# Nanobody variants against 1,4-dihydroxy-6-naphthoate synthase

Target, 1,4-dihydroxy-6-naphthoate synthase from Paenibacillus: MPHHNLNLFCKIYLDTDLDRAIVLSDISRAIGGQPGPYSSLVHGICDLDVIRNDDFNEQKRKVLPDGFLFSKYLIEIEPSKGIRTETYITTISRLLERLWERGYKAVASCDFEELLLNKGGYNQLQE

Starting nanobody, numbered sequentially rather than by an antibody scheme: EVQLVESGGGLVQAGGSLRLSCAASGFTYSESIMGWYRQAPGKQRVVVASITRRGRTYYPDSVKGRFTISRDNAKNTVYLQMNSLKPEDTAVYYCAKIAGQISLVLHWGQGTQVTVSS

Co-folded model of the target and the binder:
């Protein structure tokens, strides 16, 4: 009930030196969907876009704890129509887990971070 | 180099309307999440609207149905249309560039005063 009017937009900061095409391929394999300039679906659960972070900064991305804000890429994620909130949030956690397993530095920024695996990864970058 | 400049505030009677504007520069506006926040005297600054790159909006229950956020990417401007204004809407209103969660604001504007008299 406390999540009834929850802002479900999620941004994942993704820090890597890889080309965008490789990043898109890895995300596609991690979620089973087709990432693209407008949307990609994970079994019809969410729409996502991978974009270059306008705030990217080579030096600042290395500074803890907020360097993640200057990561090279962003993943912007919204739920597909009709998707249950719990299913959507669980799917984001799975995406983060698979990105971490592949060695990506990924941090989620959203209003429901406390519901995500490792709280979206912010504190993991510090530990 | 990021600049957010609010305008359109002022004094209005209860039941009235105002439209706030925020001119943005120094970043790729069309790829940013933007929001409006307000701070009443003695209170914490709180979100009243946000809008994503794709146009998805969020409003807290206190203003939902009365306030509308919109963006004009050609003018690098975000707007807040405030209708059916109440004295409790009296506050300084701030434009903001948001990271992804409403509690994490990357840049603030200077603020514009809105005063609603009964």
């Amino acid at each position: 009930m406390p999540h009834h009017n929850l802002n479900l937009f999620c941004k994942i900061y993704l820090d890597t030196d890889l080309d965008r095409a490789i990043v898109l391929s890895d995300i596609s394999r991690a979620i089973g969907g087709q990432p693209g300039p407008y949307s990609s679906l994970v079994h019809g659960i969410c729409d996502l876009d991978v974009i270059r972070n306008d705030d990217f900064n080579e030096q600042k991305r290395k500074v803890l704890p907020d360097g993640f804000l200057f990561s090279k890429y962003l993943i912007e994620i919204e739920p597909s129509k009709g998707i249950r909130t719990e299913t959507y949030i669980t799917t984001i956690s799975r995406l983060l887990e698979r990105l971490w397993e592949r060695g990506y530095k990924a941090v989620a920024s959203c209003d429901f971070e406390e519901l995500l695996l490792n709280k979206g990864g912010y504190n993991q970058l510090q530990e | 180099e990021v600049q957010l400049v609010e305008s359109g505030g002022g004094l209005v009677q209860a039941g009235g309307s105002l439209r706030l504007s925020c001119a943005a520069s120094g970043f790729t506006y069309s790829e940013s999440i933007m929001g409006w926040y307000r701070q009443a005297p003695g209170k914490q600054r709180v979100v009243v609207a946000s809008i994503t790159r794709r146009g998805r909006t969020y409003y807290p229950d206190s203003v939902k149905g009365r306030f509308t956020i919109s963006r004009d990417n050609a003018k690098n401007t975000v707007y807040l249309q405030m209708n059916s204004l109440k004295p409790e809407d009296t506050a300084v209103y701030y434009c903001a560039k948001i990271a992804g969660q409403i509690s994490l604001v990357l840049h603030w504007g200077q603020g514009t005063q809105v005063t609603v008299s009964s």

The structures and binding effects described here, however plausible, were computed and not measured.

## Arg54Leu/Leu106Ile

The starting nanobody served as the template, the best design so far and the one on which mutations were made. Its Arg54, in CDR2, formed a salt bridge with target Asp49, while Leu106, in CDR3, rested against target Leu69. After Arg54Leu/Leu106Ile, the interface was predicted to be far less stable. No reliable bound structure emerged. Loss of the charge pair was a plausible cause, although the altered branching at position 106 may also have mattered.

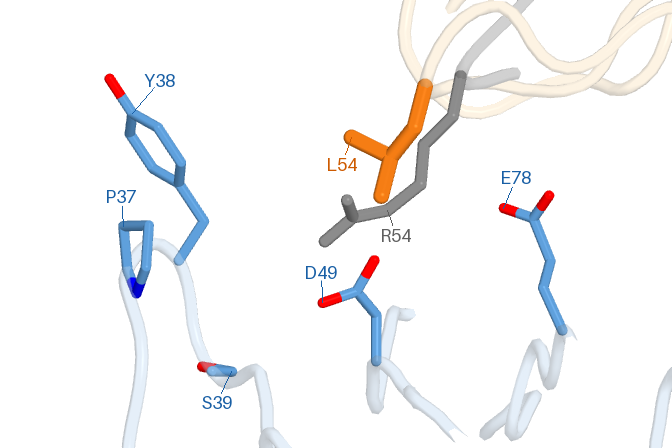
Arg54Leu is shown with the old side chain in gray, the new one in orange, and target residues, including Tyr38, Asp49 and Glu78, in blue. Each close-up shows one of several predicted models, with close polar atoms joined by dashes; only those that persist from model to model count as bonds in the text.

## Arg56Gly/Tyr58Ile

Both mutations lay in CDR2, where Arg56 paired with target Glu78 and touched Pro79. Tyr58 lay against target Asn5 and Asn7 and hydrogen-bonded to the Asn5 backbone. Predicted binding deteriorated sharply relative to the template, and the nanobody could not be placed with confidence. Glycine removed a positive charge and probably loosened the loop, but its effect could not be separated from that of the isoleucine.

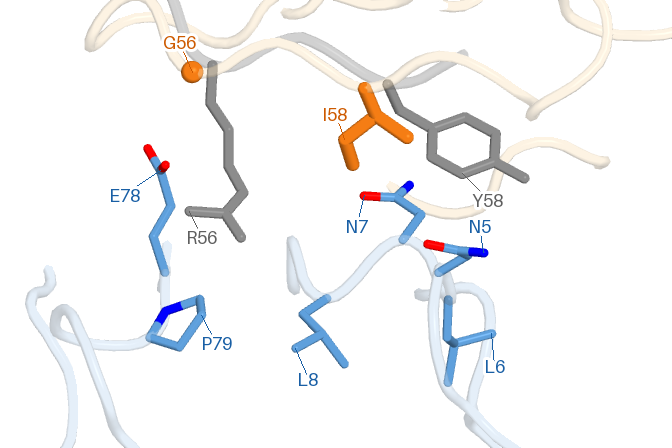
Arg56Gly/Tyr58Ile is shown near target Asn5, Asn7, Glu78 and Pro79.

## Arg53His

Arg53, also in CDR2, formed salt bridges with target Asp49 and Glu76. Its mutation to histidine was predicted to be strongly affinity-reducing. There was no trustworthy complex to inspect, but histidine, being shorter and mostly uncharged at neutral pH, was presumably unable to hold the two carboxylates as arginine had.

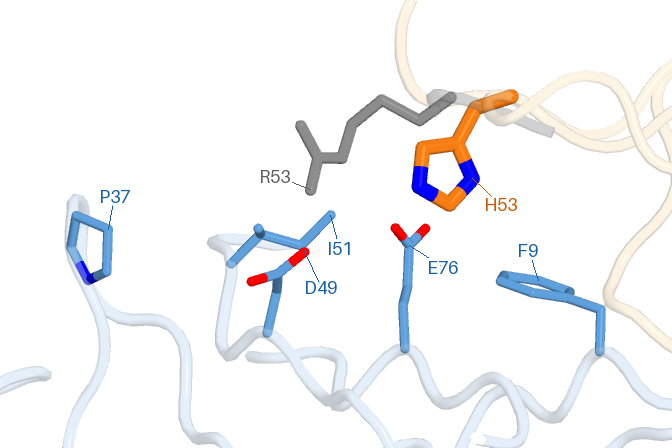
Arg53His is shown with target Asp49, Ile51 and Glu76.

## Gln101Arg

In CDR3, Gln101 lay against target Cys110 and Asp111 and hydrogen-bonded to Glu113. The computed verdict on Gln101Arg was a gain, and this variant became the template.

Arg101 packed against target Cys110 and Glu113, formed a salt bridge with the latter, and made a backbone hydrogen bond to Ser109. Elsewhere, nanobody Thr52 acquired a hydrogen bond to target Glu78. The benefit probably came from placing a long, positive side chain at an acidic patch, which turned a neutral hydrogen bond into a charge pair.

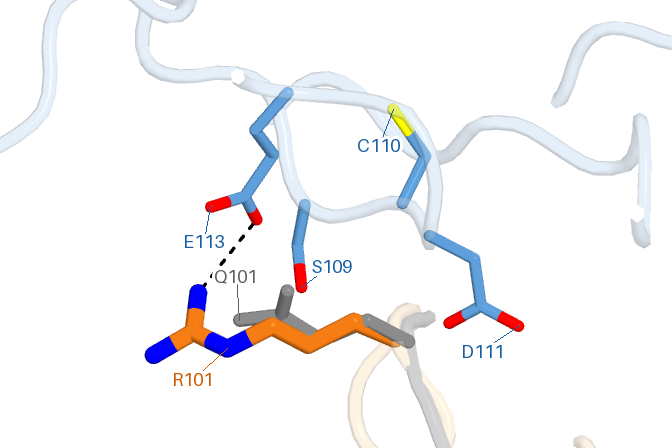
Gln101Arg is shown beside target Ser109, Cys110, Asp111 and Glu113.

## Gly100Gln

The neighboring CDR3 residue, Gly100, only grazed target Phe9, Lys11, Ser109 and Cys110. With glutamine in its place, the modelled interface was far less stable, and the binding geometry was uncertain. Sparse contacts need not mean spare room: glycine may have let the loop approach the target closely, or take a backbone conformation that other residues disfavor.

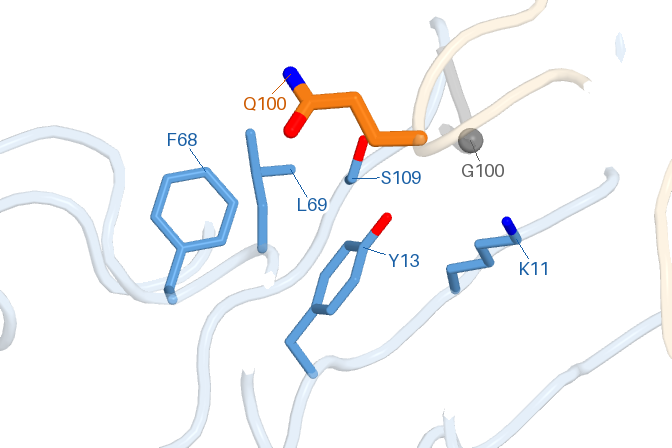
Gly100Gln is shown among target Lys11, Tyr13, Phe68, Leu69 and Ser109.

## Thr28Asn/Arg101Trp

Thr28, in CDR1, touched target Asp54 and hydrogen-bonded to it through both backbone and side chain. Arg101 engaged target Ser109, Cys110 and Glu113. With both replaced, predicted binding fell far below that of the template, and no convincing complex was found. Tryptophan could not preserve the salt bridge to Glu113 and brought a bulky ring to an acidic surface. That seemed the likelier cause, though Thr28Asn was not examined alone.

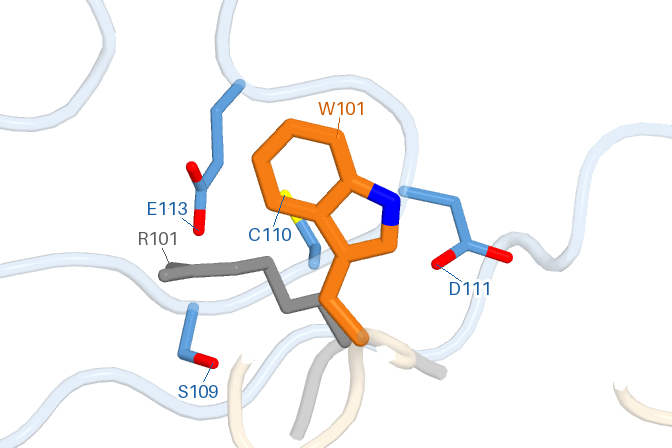
Arg101Trp is shown with target Ser109, Cys110, Asp111 and Glu113.

## Tyr58Leu/Gly100Ser

This variant altered Tyr58, the CDR2 partner of target Asn5 and Asn7, together with Gly100, which made only marginal contacts from CDR3. The pair was classed as strongly affinity-reducing in the prediction, and it yielded no dependable structure. Even serine's small side chain might have disturbed the loop, but this variant alone could not distinguish that from the loss of the tyrosine.

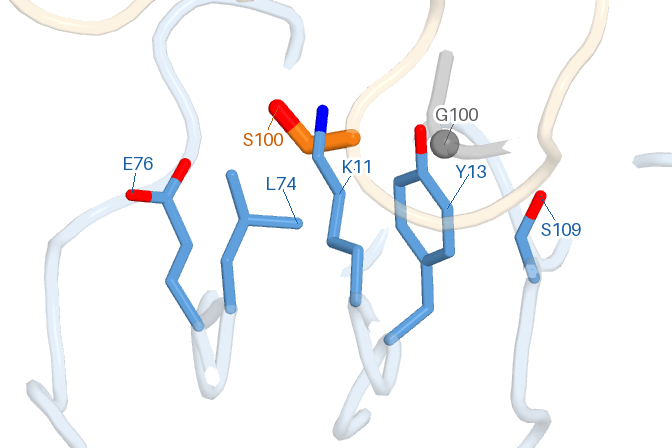
Gly100Ser is shown near target Lys11, Tyr13, Glu76 and Ser109, with the variant superimposed on the template's pose.

## Tyr58Pro/Leu106Tyr

Here proline replaced Tyr58, beside target Asn5 and Asn7, and tyrosine replaced Leu106, the CDR3 contact with target Leu69. The computed verdict was a heavy loss, with the mode of binding left unresolved. Proline lacks a backbone amide hydrogen and may have distorted the strand at the end of CDR2, while tyrosine may have been too large for the contact with Leu69. Either could have sufficed.

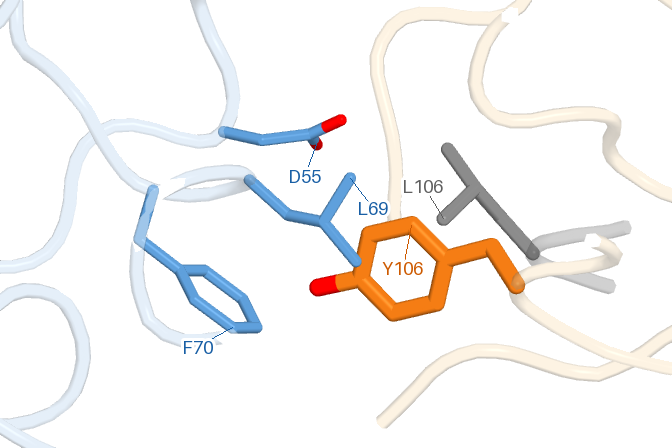
Leu106Tyr is shown with target Asp55, Leu69 and Phe70.

## Gly100Glu

Glutamate was introduced at nanobody Gly100, which lay just within reach of target Lys11 and its neighbors. The resulting interface was predicted to be much less stable. No credible complex supported a salt bridge to the lysine. Since neutral glutamine had fared similarly, crowding or backbone strain was a more likely explanation than charge.

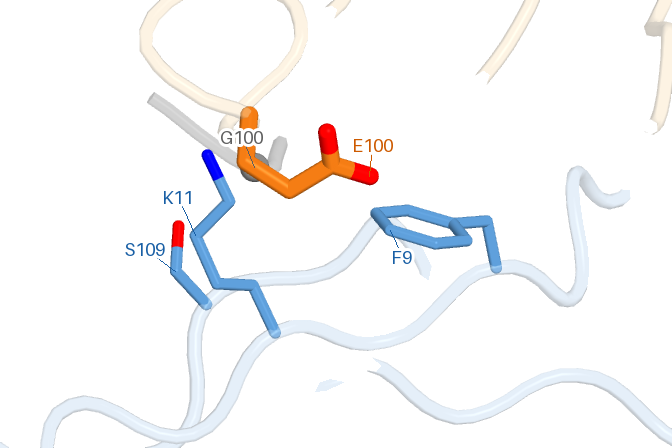
Gly100Glu is shown near target Phe9, Lys11 and Ser109.

## Tyr58Leu

Tyr58Leu alone removed the CDR2 ring that lay against target Asn5 and Asn7, along with its hydrogen bond to the Asn5 backbone. Predicted binding held about steady, and the template was retained.

Leu58 still touched target Asn7. Nanobody Asp61 and Lys64 lost their hydrogen bonds to target Asn5, and Arg56 lost its packing against target Glu78. In possible compensation, nanobody Arg54 reached target Asp47, and His107 hydrogen-bonded to target Asp55. Because leucine was tolerated on the same template, the result pointed to serine as the damaging part of Tyr58Leu/Gly100Ser.

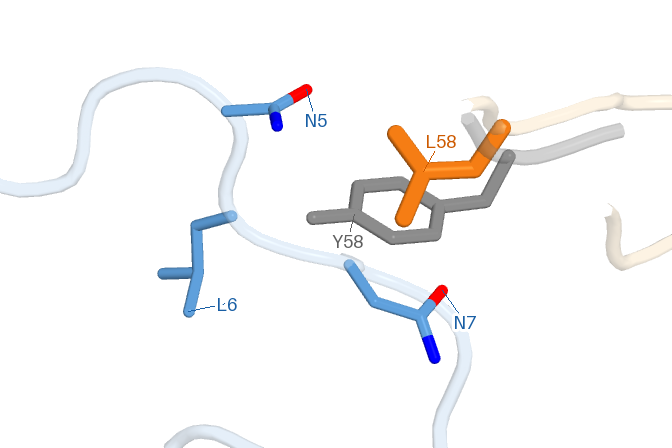
Tyr58Leu is shown beside target Asn5, Leu6 and Asn7.

## Thr28Tyr/Ile102Leu

Thr28 in CDR1 was hydrogen-bonded to target Asp54, while Ile102 in CDR3 met target Asp111 through packing and a backbone hydrogen bond. The double mutation was predicted to be affinity-enhancing, and it was carried into the template alongside Arg101.

Tyr28 gave up the side-chain hydrogen bond to Asp54 but kept the backbone bond and the packing. Leu102 preserved the interactions with Asp111 and also reached target Asn7, although nanobody Arg101 lost its packing against target Glu113. Leucine branches farther from the backbone than isoleucine and may have fitted this surface better, but neither mutation could be credited separately.

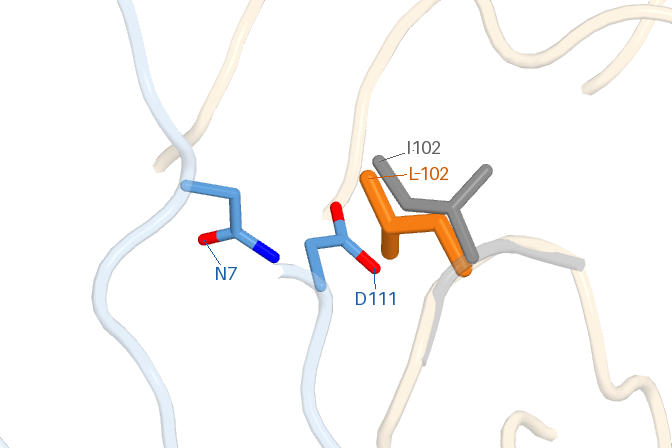
Ile102Leu is shown with target Asn7 and Asp111.

## Arg53Ala/Leu102His

In the template, Arg53 of CDR2 bridged target Asp49 and Glu76, and Leu102 of CDR3 contacted target Asn7 and Asp111. The predicted verdict on Arg53Ala/Leu102His was a large loss. The nanobody had no well-defined position on the target. Removing the arginine's salt bridges was probably enough, given the behavior of Arg53His, so little could be inferred about histidine at position 102.

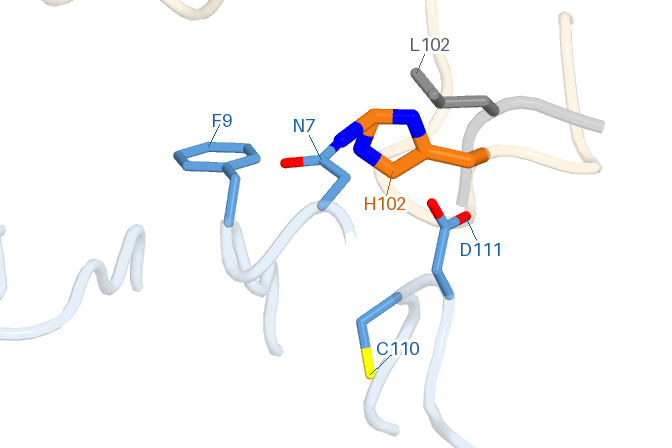
Leu102His is shown among target Asn7, Phe9, Cys110 and Asp111.

## Gly100Leu

Gly100Leu placed a hydrophobic side chain where CDR3 skimmed target Phe9, Lys11, Ser109 and Cys110. The computed interface was far less stable than the template's, and no contacts could be reliably assigned. Polar, acidic and nonpolar replacements had all fared poorly, which suggested that the difficulty lay in having a side chain at all.

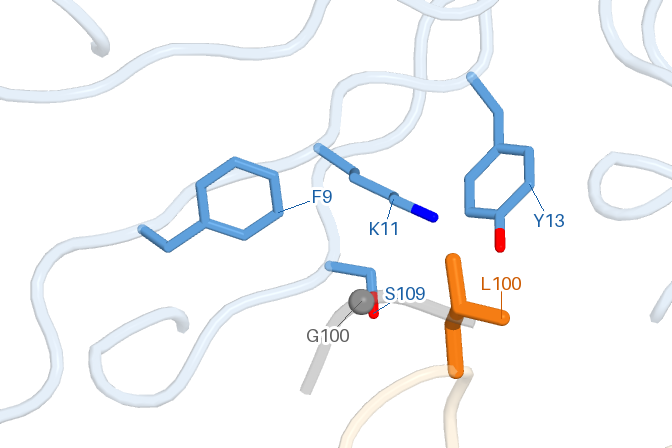
Gly100Leu is shown with target Phe9, Lys11, Tyr13 and Ser109.

## Glu31Asn/Ile33Trp

Both mutations fell in CDR1. Glu31 made only glancing contact with target Ile51, Arg52 and Glu76, and Ile33 rested on target Phe9. Predicted binding improved greatly over the template, which this variant replaced.

Asn31 touched target Asp54 and hydrogen-bonded to it. Trp33 spread across target Phe9, Cys10, Lys11 and Glu76, with a hydrogen bond to Glu76. Nanobody Arg56 gained contact with target Phe9, and Tyr58 regained its bond to the target's Asn5 backbone. In exchange, nanobody Thr52 lost its contacts with target Glu78, and Ala99 its backbone bond to target Lys11.

The indole plausibly suited this site by offering both a broad packing surface and a hydrogen-bond donor, while asparagine removed a negative charge from acidic surroundings. Their separate contributions remained unknown.

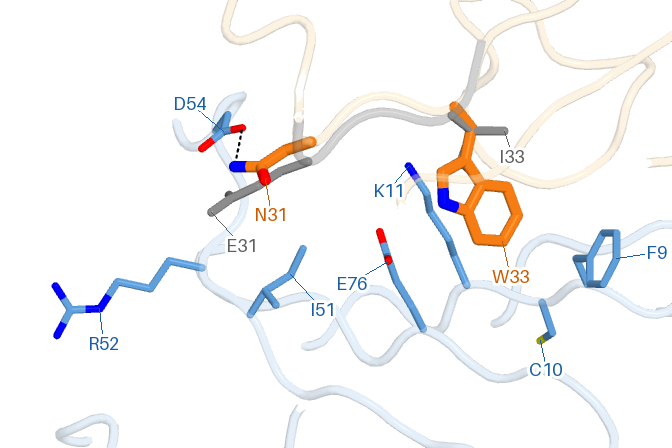
Glu31Asn/Ile33Trp is shown with target Phe9, Cys10, Lys11, Asp54 and Glu76.

## Tyr28Thr/Ile98Leu

This variant restored threonine at CDR1 position 28, where tyrosine lay against target Asp54, and changed Ile98 in CDR3, which scarcely reached target Lys11. The pair was predicted to be roughly affinity-neutral, and the template was kept. Thr28 still touched Asp54, and Leu98 remained peripheral. Target Glu78 gained a hydrogen bond from nanobody Thr52 and packing from Arg54. Unless opposing effects had cancelled, the aromatic ring at position 28 contributed little.

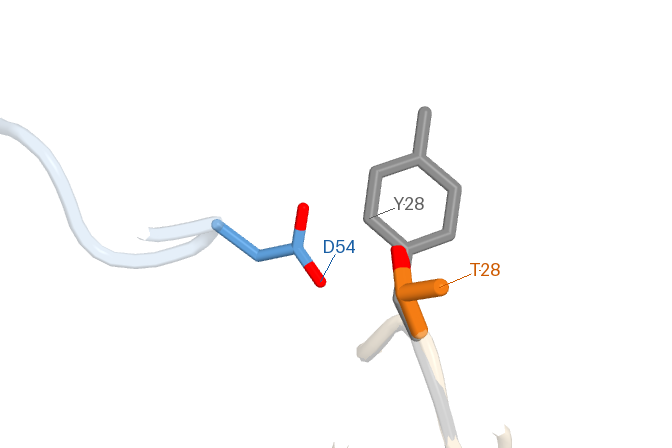
Tyr28Thr is shown beside target Asp54.

## Thr28Tyr/Glu31Asn/Ile33Trp/Gln101Arg/Ile102Leu

The best design overall carried these five mutations. It ranked far above the starting nanobody in predicted binding, and its interface was modelled with confidence.

Its sequence was: EVQLVESGGGLVQAGGSLRLSCAASGFYYSNSWMGWYRQAPGKQRVVVASITRRGRTYYPDSVKGRFTISRDNAKNTVYLQMNSLKPEDTAVYYCAKIAGRLSLVLHWGQGTQVTVSS

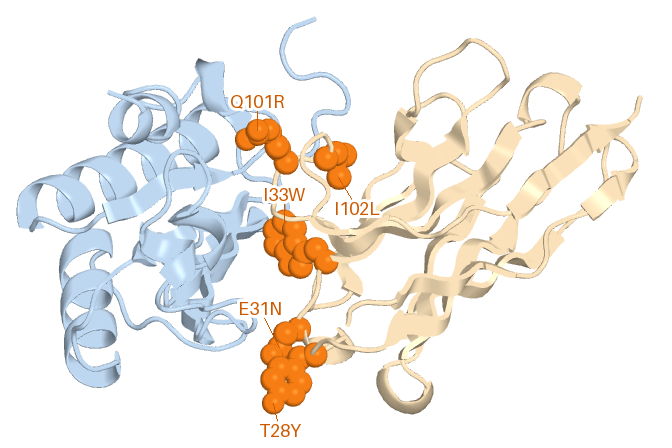
The whole complex is shown with the target in pale blue, the nanobody in pale orange, and the side chains that differ from the start as orange spheres.

## What the predictions favored

The predictions favored a binder that met the target's acidic residues with positive side chains. Nanobody Arg53 paired with target Asp49 and Glu76, and Arg101 with target Glu113, and single mutations supported arginine at both positions. Further salt bridges joined nanobody Arg54, Arg56 and Lys97 to target Asp49, Glu78 and Asp55, respectively, though none was tested alone.

Around these charges, the favored binder had tryptophan at position 33, over target Phe9 and Lys11, together with a neutral hydrogen-bonding residue at 31, facing target Asp54. Leucine at 102 covered target Asn7 and Asp111, and leucine at 106 met target Leu69. Nanobody Tyr58, Tyr59, Asp61 and Lys64 gathered around target Asn5, but this edge allowed some latitude, since position 58 accepted leucine. Position 28 likewise appeared to accept either threonine or tyrosine.

The changes most clearly disfavored were replacing the binder's Arg53 and adding a side chain at its Gly100. Every variant that removed an interface arginine or altered Leu106 also ranked far lower, although most carried a second mutation. Above all, predicted binding was best with the arginines in place, a broad aromatic side chain at position 33, and glycine at position 100.